Antibody Fv variants against a probable chorismate pyruvate-lyase from Endonucleobacter

Target sequence: MSFFHHSNLSWQPFRLIREALPADIKDLLLDRGSLTEKLKKKYRDAFTVSVIRHSWAKPSLSEQQFLGNNDSEFSIREVLLICGGRPRVFARSVFPRCSVNGPNEGLLKLGNKPLGEFLFSHINLTRGAIELAKLPASQFNKHLGYQYTDETTWGRRSLLHLNDKPISVCEFFLPEPKQ

Starting Fv: VH: QVQLQESGPGLVKPSETLSLTCTVSGGSINNRYILWGWIRQPPGKGLEWIGSINYDGITLYNPSLKSRVTISVDTSKNQFSLKMNSMTAADTAVYYCAREELGYDPNNPYNEYTNITYWGQGTLVTVSS VL: QSALTQPPSVSGAPGQRVAISCTGSSANTDDIIDMHWYQQLPRTAPKLLIYGASKRPSGVPDRFSGSQSGTSASLVITGLQPEDEADYFCQSDGKDTVNTVFGTGTKVTVL

The predicted pose of the binder on its target:
């Protein structure tokens, strides 16, 4: 069963969470630009994208409700953003089938290319709701194969419309793994 | 149609704790983009937001009152509640419960706002010995 | 803390136009959040009158209108009627806090 189906993951609007955010996380989250482009600029040759999976799969009920979409099939892409030789961001994108047809078909063919480069190259990209969540980093241990402690990690999910079709993008900011 | 009804004592002695409950009918508390709030109005004066809570129990408090306010929710009873410690005569007011809608600016989704779509009838709480 | 200032009172004769200002103290226009307005008739709970600076909920007459420029918002009542005699409050949210803030309130008197 996917980590996203039964974890202690509670997504909340930013307003309910913002006073609880650490200042460095808040600064990172409030940036309106591409997280990927910021990391590429900062780490240059030490920035890479490691694809965990990109396949047709069933998202959680929460993800389906966030998308406002009852499609039967979804493309799910999970990557690690490796910065300075360590995983710093876990990213999960959920694309309903209706959202990967026609002008959006490149979403299925990203490979290890950063999603942000594809999205920000399009004129018809609009932003929707943003929600935040926290969970113990150890919840990622089975999913990612690392040894994290129970320290709090923070995540953001964003509803986007690319050519008027919904997609969701989720990023969790990973601590340094114990080993 | 959603309706809100405050209940609790109309008289509280100084230094004691106020306890109010708001019962929600005509709709469920279980909605991610709705906040359930408490607002007060001293006689002849303006409105002061006390705090709000969502169905998951996450609270927001007015910083000037935060040290003595607790808001809670009981989704099984479709109710939410206010406790305010250390009441003084300055706390004499009409207390309203409220349903707030949470929205956002599509150009900057981090700019979130609330507006109050439904108000309870209000209950006068007098703090007097 | 009064971050939203309104005149204490305004008055007008039936049929006339009155305007109520609501002024925030922020100098930074990027900190401006849309203001909302509430009508409170005597001995009743407030009622949402205008939201998102200028939008009217269903059932609010079109003689009520709202506008906002920078840190200042205005509620305008045209064709003033005796039943419009009430207190009017603006409301906004703090950008850097979770604080919901009401204006100081304006009593409208119909002469």
């Amino acid at each position: 069963m996917s980590f996203f189906h039964h974890s202690n993951l509670s997504w909340q609007p930013f307003r309910l969470i913002r006073e609880a955010l650490p200042a460095d996380i808040k600064d990172l989250l409030l940036d309106r630009g591409s997280l990927t482009e910021k990391l590429k600029k900062k780490y240059r040759d030490a920035f890479t994208v490691s694809v965990i999976r990109h396949s047709w799969a069933k998202p959680s009920l929460s993800e389906q409700q966030f998308l406002g979409n009852n499609d039967s099939e979804f493309s799910i892409r999970e990557v690690l953003l490796i910065c300075g030789g360590r995983p710093r961001v876990f990213a999960r994108s959920v694309f309903p089938r209706c959202s990967v047809n026609g002008p959006n078909e490149g979403l299925l063919k990203l490979g290890n290319k950063p999603l942000g480069e594809f999205l920000f190259s399009h004129i018809n990209l609009t932003r929707g709701a943003i929600e935040l969540a926290k969970l113990p980093a150890s919840q990622f241990n089975k999913h990612l194969g690392y040894q994290y402690t129970d320290e709090t990690t923070w995540g953001r999910r964003s509803l986007l419309h690319l050519n008027d079709k919904p997609i969701s993008v989720c990023e969790f900011f990973l601590p340094e793994p114990k080993q | 149609q959603v309706q809100l009804q405050e209940s609790g004592p109309g008289l509280v002695k100084p230094s004691e704790t106020l306890s109010l409950t708001c019962t929600v009918s005509g709709g469920s508390i279980n909605n991610r983009y709705i906040l359930w709030g408490w607002i007060r109005q001293p006689p002849g004066k303006g409105l002061e937001w006390i705090g709000s809570i969502n169905y998951d129990g996450i609270t927001l408090y007015n910083p000037s009152l935060k040290s003595r306010v607790t808001i809670s929710v009981d989704t099984s009873k479709n109710q939410f509640s206010l406790k305010m410690n250390s009441m003084t005569a300055a706390d004499t007011a009409v207390y309203y419960c409220a349903r707030e809608e949470l929205g956002y600016d599509p150009n900057n989704p981090y700019n979130e706002y609330t507006n109050i779509t439904y108000w309870g009838q209000g209950t006068l709480v007098t703090v007097s010995s | 803390q009064s971050a939203l200032t309104q005149p204490p009172s305004v008055s007008g004769a039936p049929g006339q136009r009155v305007a109520i200002s609501c002024t925030g103290s922020s100098a930074n226009t990027d900190d401006i959040i849309d203001m909302h307005w509430y009508q409170q008739l005597p001995r009743t709970a407030p009622k949402l009158l205008i939201y998102g600076a200028s939008k009217r909920p269903s059932g609010v007459p079109d003689r009520f209108s709202g506008s906002q420029s920078g840190t200042s918002a205005s509620l305008v009542i045209t064709g003033l009627q005796p039943e419009d005699e009430a207190d009017y409050f603006c409301q906004s949210d703090g950008k850097d806090t979770v604080n919901t803030v009401f204006g100081t309130g304006t009593k409208v008197t119909v002469l």

The site centers on target residues Ser10 to Glu19, a loop running into a helix. It also takes in helical Leu29 and Leu30 and the strand residues Arg127 to Glu131 and Arg156. Numbering is sequential along each chain, rather than by an antibody scheme. Binder residues are marked VH or VL, and unmarked residues belong to the target. All structures and outcomes here are predicted, and none has been measured. The starting Fv is the first lead, and each mutant is made from and compared with the current lead.

(1) VH D56Y/Y110F with VL D93E is strongly disfavored by the calculation, and no reliable pose emerges. In the lead, VH Asp56 hydrogen-bonds to Gln12 and VL Asp93 forms a salt bridge with Arg15. VH Tyr110 lies against Phe14, Leu29, Leu30 and Ile130 while hydrogen-bonding to Arg156 and the Leu29 backbone. Phenylalanine lacks the hydroxyl for such bonds, though any of the edits could be responsible.

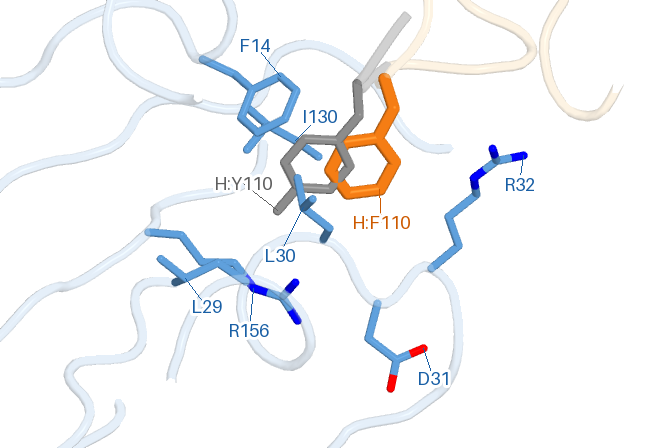
VH Y110F near target Phe14, Leu29, Leu30, Ile130 and Arg156, with the old side chain gray, the new one orange and the target blue. Here and below, any dashes link polar atoms that lie close in one sampled model; the text goes by what most predictions agree on, which may be fewer bonds.

(2) VH R32V/N54S/P109F with VL G94Q ranks far worse and cannot be placed with confidence. The edits remove the VH Arg32 salt bridge to Glu131 and shorten VH Asn54, which hydrogen-bonds to Gln12. They also replace VH Pro109, beside Arg127 and Ile130, and VL Gly94, whose backbone bonds to Arg18. Losing proline and glycine may reshape both CDR3 loops.

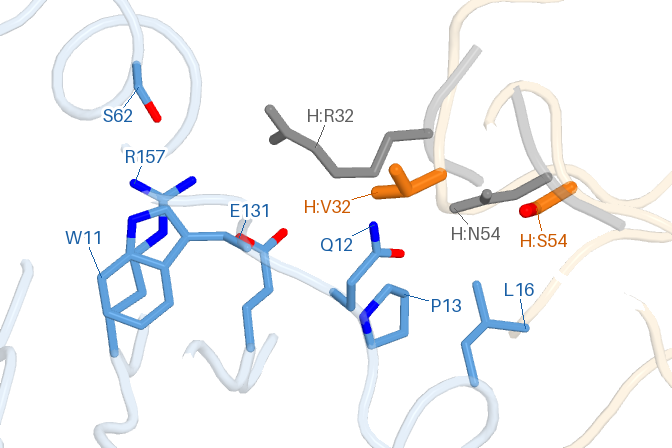
VH R32V/N54S near target Gln12, Pro13, Leu16 and Glu131.

(3) VH L35Y/N108V/Y110D is predicted to be very harmful, leaving the pose uncertain. VH Leu35 normally touches Leu16, and VH Asn108 touches the target's Arg32. Tyrosine may crowd Leu16, while aspartate offers little to the hydrophobic patch that VH Tyr110 covers.

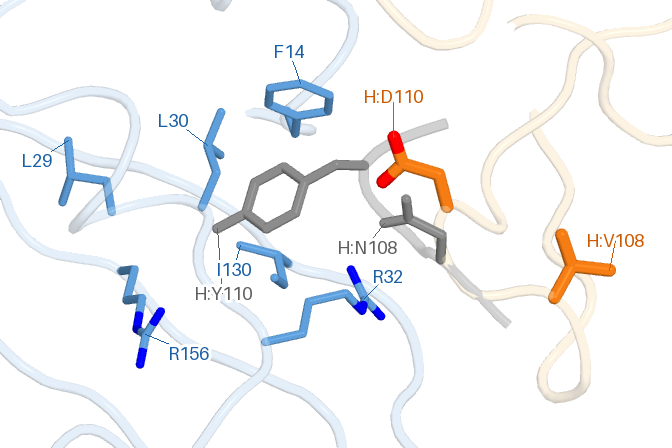
VH N108V/Y110D near target Phe14, Leu29, Leu30, Arg32 and Ile130.

(4) VH E112Q with VL D96S ranks better and becomes the current lead. VH Gln112 keeps the glutamate's hydrogen bonds to the Phe14 and Arg15 backbone and adds one to the Ile130 backbone. An amide can donate as well as accept hydrogen bonds, which plausibly suits this spot. VL Ser96 grazes Arg18, where the aspartate had no steady contact, and VL Thr97 loses its backbone bond to that arginine.

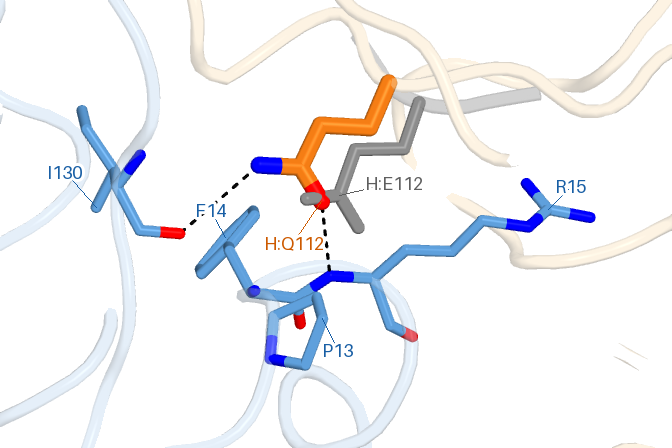
VH E112Q near target Phe14, Arg15 and Ile130.

(5) VL T29S/T100V is predicted to be harmless but no real gain, so the lead stands. VL position 29 has no steady target contact with either residue. VL Val100 gives up the threonine's hydrogen bond to Arg15, and the VH Arg32 salt bridge also goes. New VL backbone bonds to Arg18 and Glu19 may compensate.

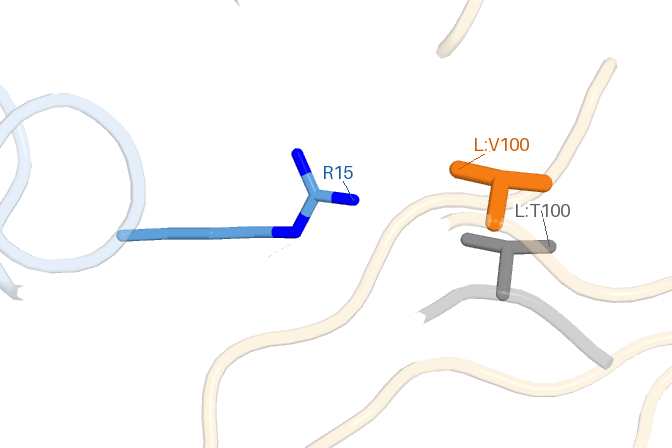
VL T100V beside target Arg15.

(6) VH R32N/Y33F/L35M/I58V is disfavored by the calculation. VH Asn32 trades the Glu131 salt bridge for a bond to the Trp11 backbone. VH Phe33 rests against Ala129 and Glu131 but loses the tyrosine's hydrogen bond to the latter. VH Met35 and Val58 preserve the Leu16 contacts, so stripping Glu131 of these polar partners is the likelier cost.

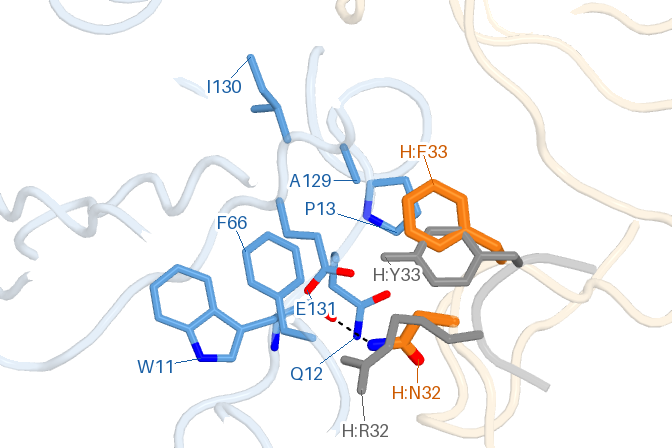
VH R32N/Y33F near target Trp11, Pro13, Ala129 and Glu131.

(7) VH Y33W/T114E with VL D93S/T100V is favored by the calculation and takes over as the current lead. VH Trp33 retains a hydrogen bond to Glu131, and its larger ring adds contact with Pro13 and Ala129. VH Glu114 upgrades the threonine's simple contact with Arg15 to a salt bridge, replacing the one VL Asp93 supplied. VL Ser93 only brushes Arg15, and VL Val100 loses steady contact. The gain comes despite loss of the VH Arg32 salt bridge, and cannot be assigned to one edit.

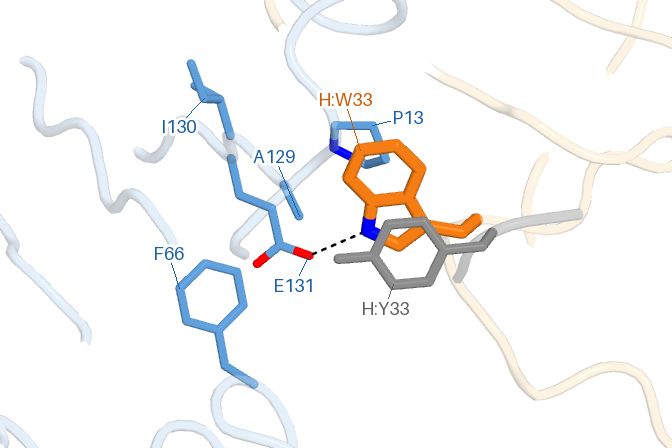
VH Y33W near target Pro13, Ala129 and Glu131.

(8) VH E101N with VL T29S ranks much worse, with no dependable pose. Neither original residue steadily touches the target, so contacts offer no explanation. Since VL T29S was tolerated in mutant 5, suspicion falls on VH Glu101, which may support the shape of CDR-H3.

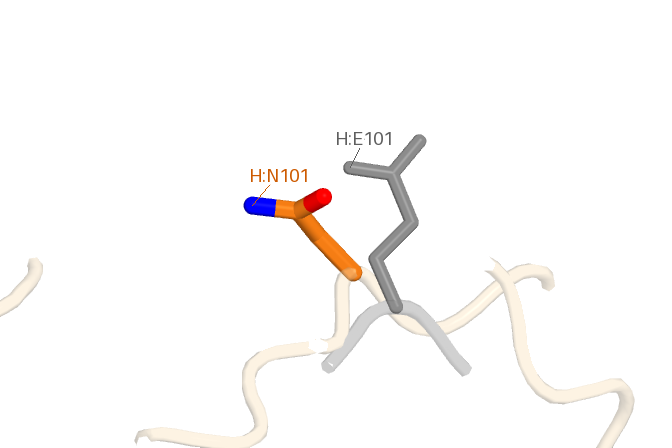
VH E101N, with no target residue close enough to be drawn.

(9) VH Y110D/Q112E is predicted to be harmful. VH Asp110 still touches Phe14 and finds a salt bridge with Lys26, but abandons Leu29, Leu30, Ile130 and Arg156. Returning to VH Glu112 forfeits the Ile130 backbone bond. The new charge pair apparently cannot offset these losses.

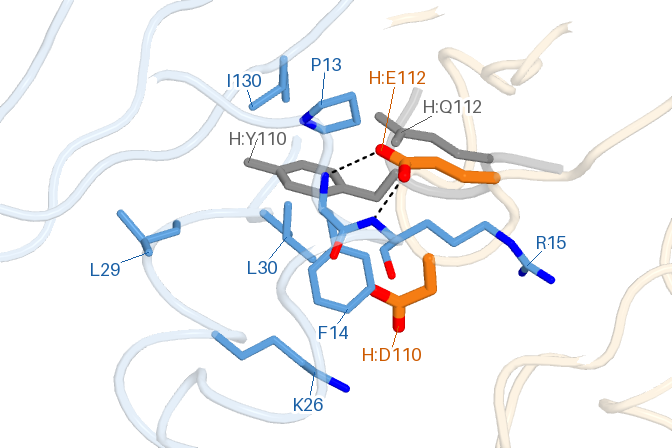
VH Y110D/Q112E near target Phe14, Arg15, Lys26, Leu29, Leu30 and Ile130.

(10) VH I29M/N107R with VL T29S is predicted to be helpful, and this mutant becomes the current lead. None of the new residues steadily contacts the target. The backbone bond from VH Asn107 to the target's Arg32 disappears, as does the bond from VH Tyr110 to the Leu29 backbone. The contacts therefore leave the improvement unexplained.

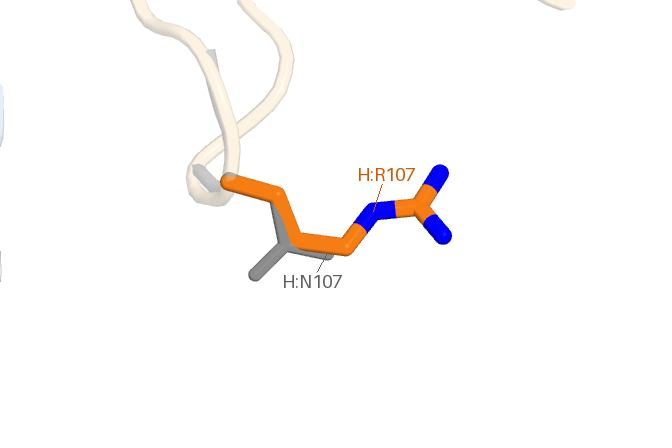
VH N107R, with no target residue close enough to be drawn.

(11) The calculation heavily disfavors VH L102Q/Q112I and settles on no trustworthy pose. Glutamine makes the nonpolar contact between VH Leu102 and Pro13 more polar. Isoleucine cannot reproduce the side-chain hydrogen bonds from VH Gln112 to the target backbone. Either mismatch could matter.

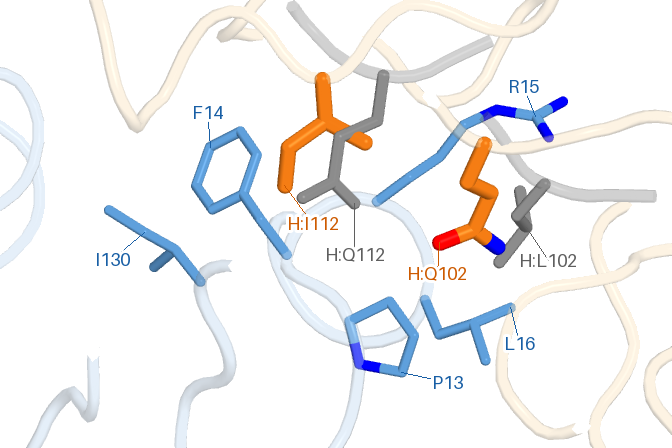
VH L102Q/Q112I near target Pro13, Phe14, Arg15 and Ile130.

(12) VH L35S/Y104R/Y110F ranks far below the current lead, and its placement is unreliable. Serine shrinks the side chain facing Leu16. Arginine replaces the VH Tyr104 ring over Gly128 and Ala129, bringing positive charge near Arg127. As in mutant 1, phenylalanine removes the hydroxyl available to Arg156.

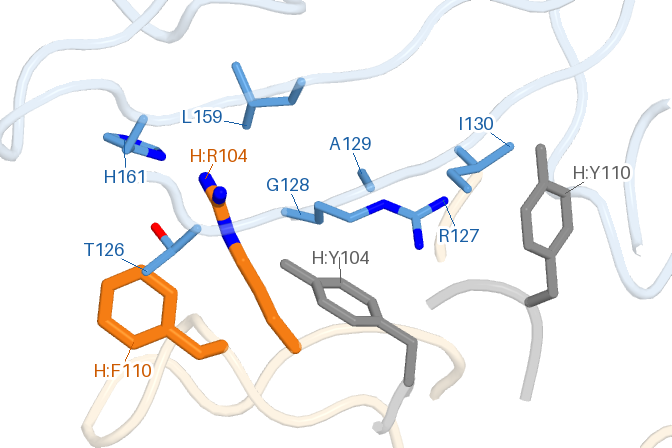
VH Y104R/Y110F, laid onto the lead's pose, near target Arg127, Gly128, Ala129 and Ile130.

(13) VH L35R/I58L/L60Y with VL N99S is predicted to be severely harmful, with no credible pose. All the VH edits alter the aliphatic cluster around Leu16, where arginine's charge, also close to Arg15, seems especially unsuitable. VL Asn99 bonds to Arg15 through its backbone, which serine could in principle also do.

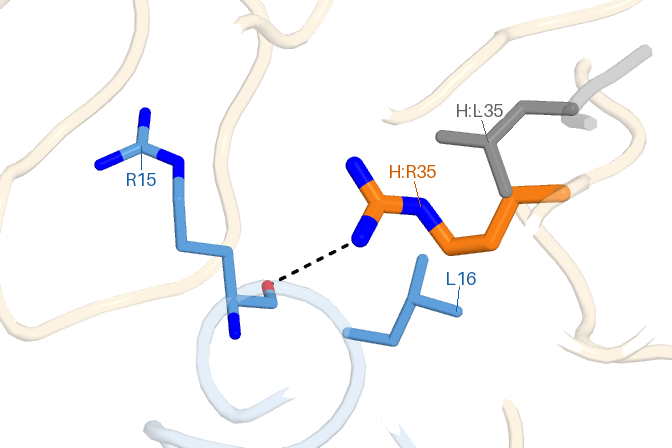
VH L35R near target Arg15 and Leu16.

(14) VH W33K/Y110M with VL K95W/N99W also ranks far worse and yields no convincing pose. Lysine could pair with Glu131 but lacks the broad face of VH Trp33, and methionine cannot mimic the VH Tyr110 hydroxyl. The new tryptophans may disturb CDR-L3, whose backbone at these positions bonds to Arg18 and Arg15.

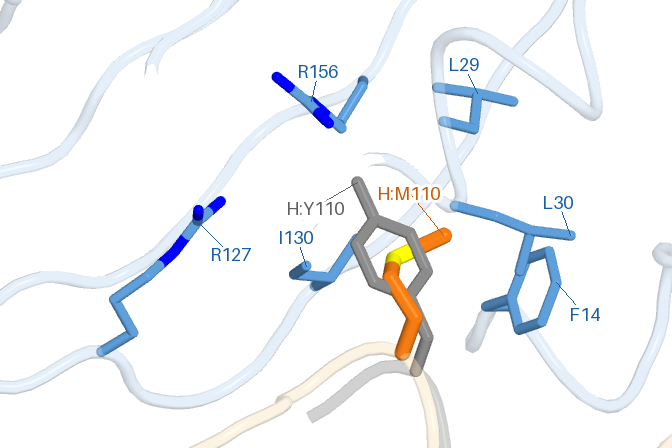
VH Y110M near target Phe14, Leu29, Leu30, Ile130 and Arg156.

(15) VH W33I/L102P/Y110L/Y113D is sharply disfavored, and the Fv is modelled in a different pose. VH Ile33 and Pro102 leave Pro13 for the area around Arg86, while VH Leu110 moves to Leu28, Lys38, Leu39 and Lys42. VH Asp113 loses the tyrosine's faint contact with Arg15. Removing several aromatic rings probably undermines the original fit.

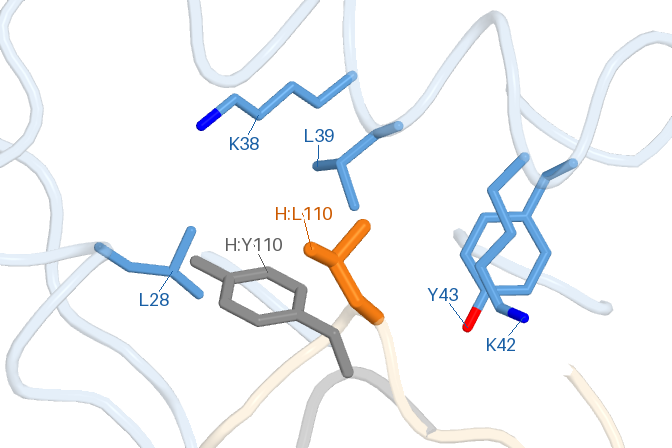
VH Y110L near target Leu28, Lys38, Leu39 and Lys42, with the lead laid onto the mutant's pose.

The best design overall is mutant 10, which carries VH I29M/Y33W/N107R/E112Q/T114E and VL T29S/D93S/D96S/T100V. It ranks far better than the start, and its interface is predicted with confidence.

Final Fv: VH: QVQLQESGPGLVKPSETLSLTCTVSGGSMNNRWILWGWIRQPPGKGLEWIGSINYDGITLYNPSLKSRVTISVDTSKNQFSLKMNSMTAADTAVYYCAREELGYDPRNPYNQYENITYWGQGTLVTVSS VL: QSALTQPPSVSGAPGQRVAISCTGSSANSDDIIDMHWYQQLPRTAPKLLIYGASKRPSGVPDRFSGSQSGTSASLVITGLQPEDEADYFCQSSGKSTVNVVFGTGTKVTVL

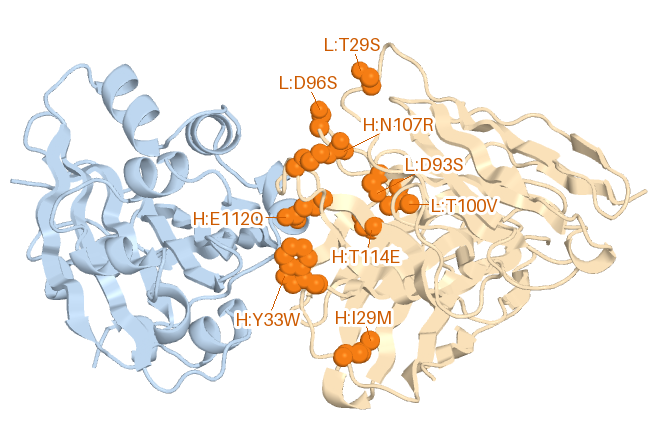
The final complex, with the target pale blue, the Fv pale orange and side chains that differ from the start as orange spheres.

Because the edits came in groups, preferences at single positions remain inferences. The predictions favor aromatic residues that can also hydrogen-bond: VH Trp33 at Pro13, Ala129 and Glu131, and VH Tyr110 between the Phe14/Leu29/Leu30/Ile130 patch and Arg156. They favor a neutral amide at VH 112 for the target backbone and an acid at VH 114 for Arg15. The best design also keeps aliphatic VH Leu35, Ile58 and Leu60 around Leu16, VH Leu102 at Pro13, and polar VH Asn54 and Asp56 at Gln12. VH Tyr104 and Pro109 cover the strand from Arg127 to Ile130, while CDR-L3 meets Arg15 and Arg18 through its backbone and tolerates losing the side-chain bonds of VL Asp93 and Thr100.

The calculations argue against replacing VH Tyr110 or Leu35, since every mutant that does so ranks worse. They also discourage removing the hydrogen-bonding ring at VH 33, putting a hydrophobic residue at VH 112, or assuming that a residue without target contacts, such as VH Glu101, is free to change.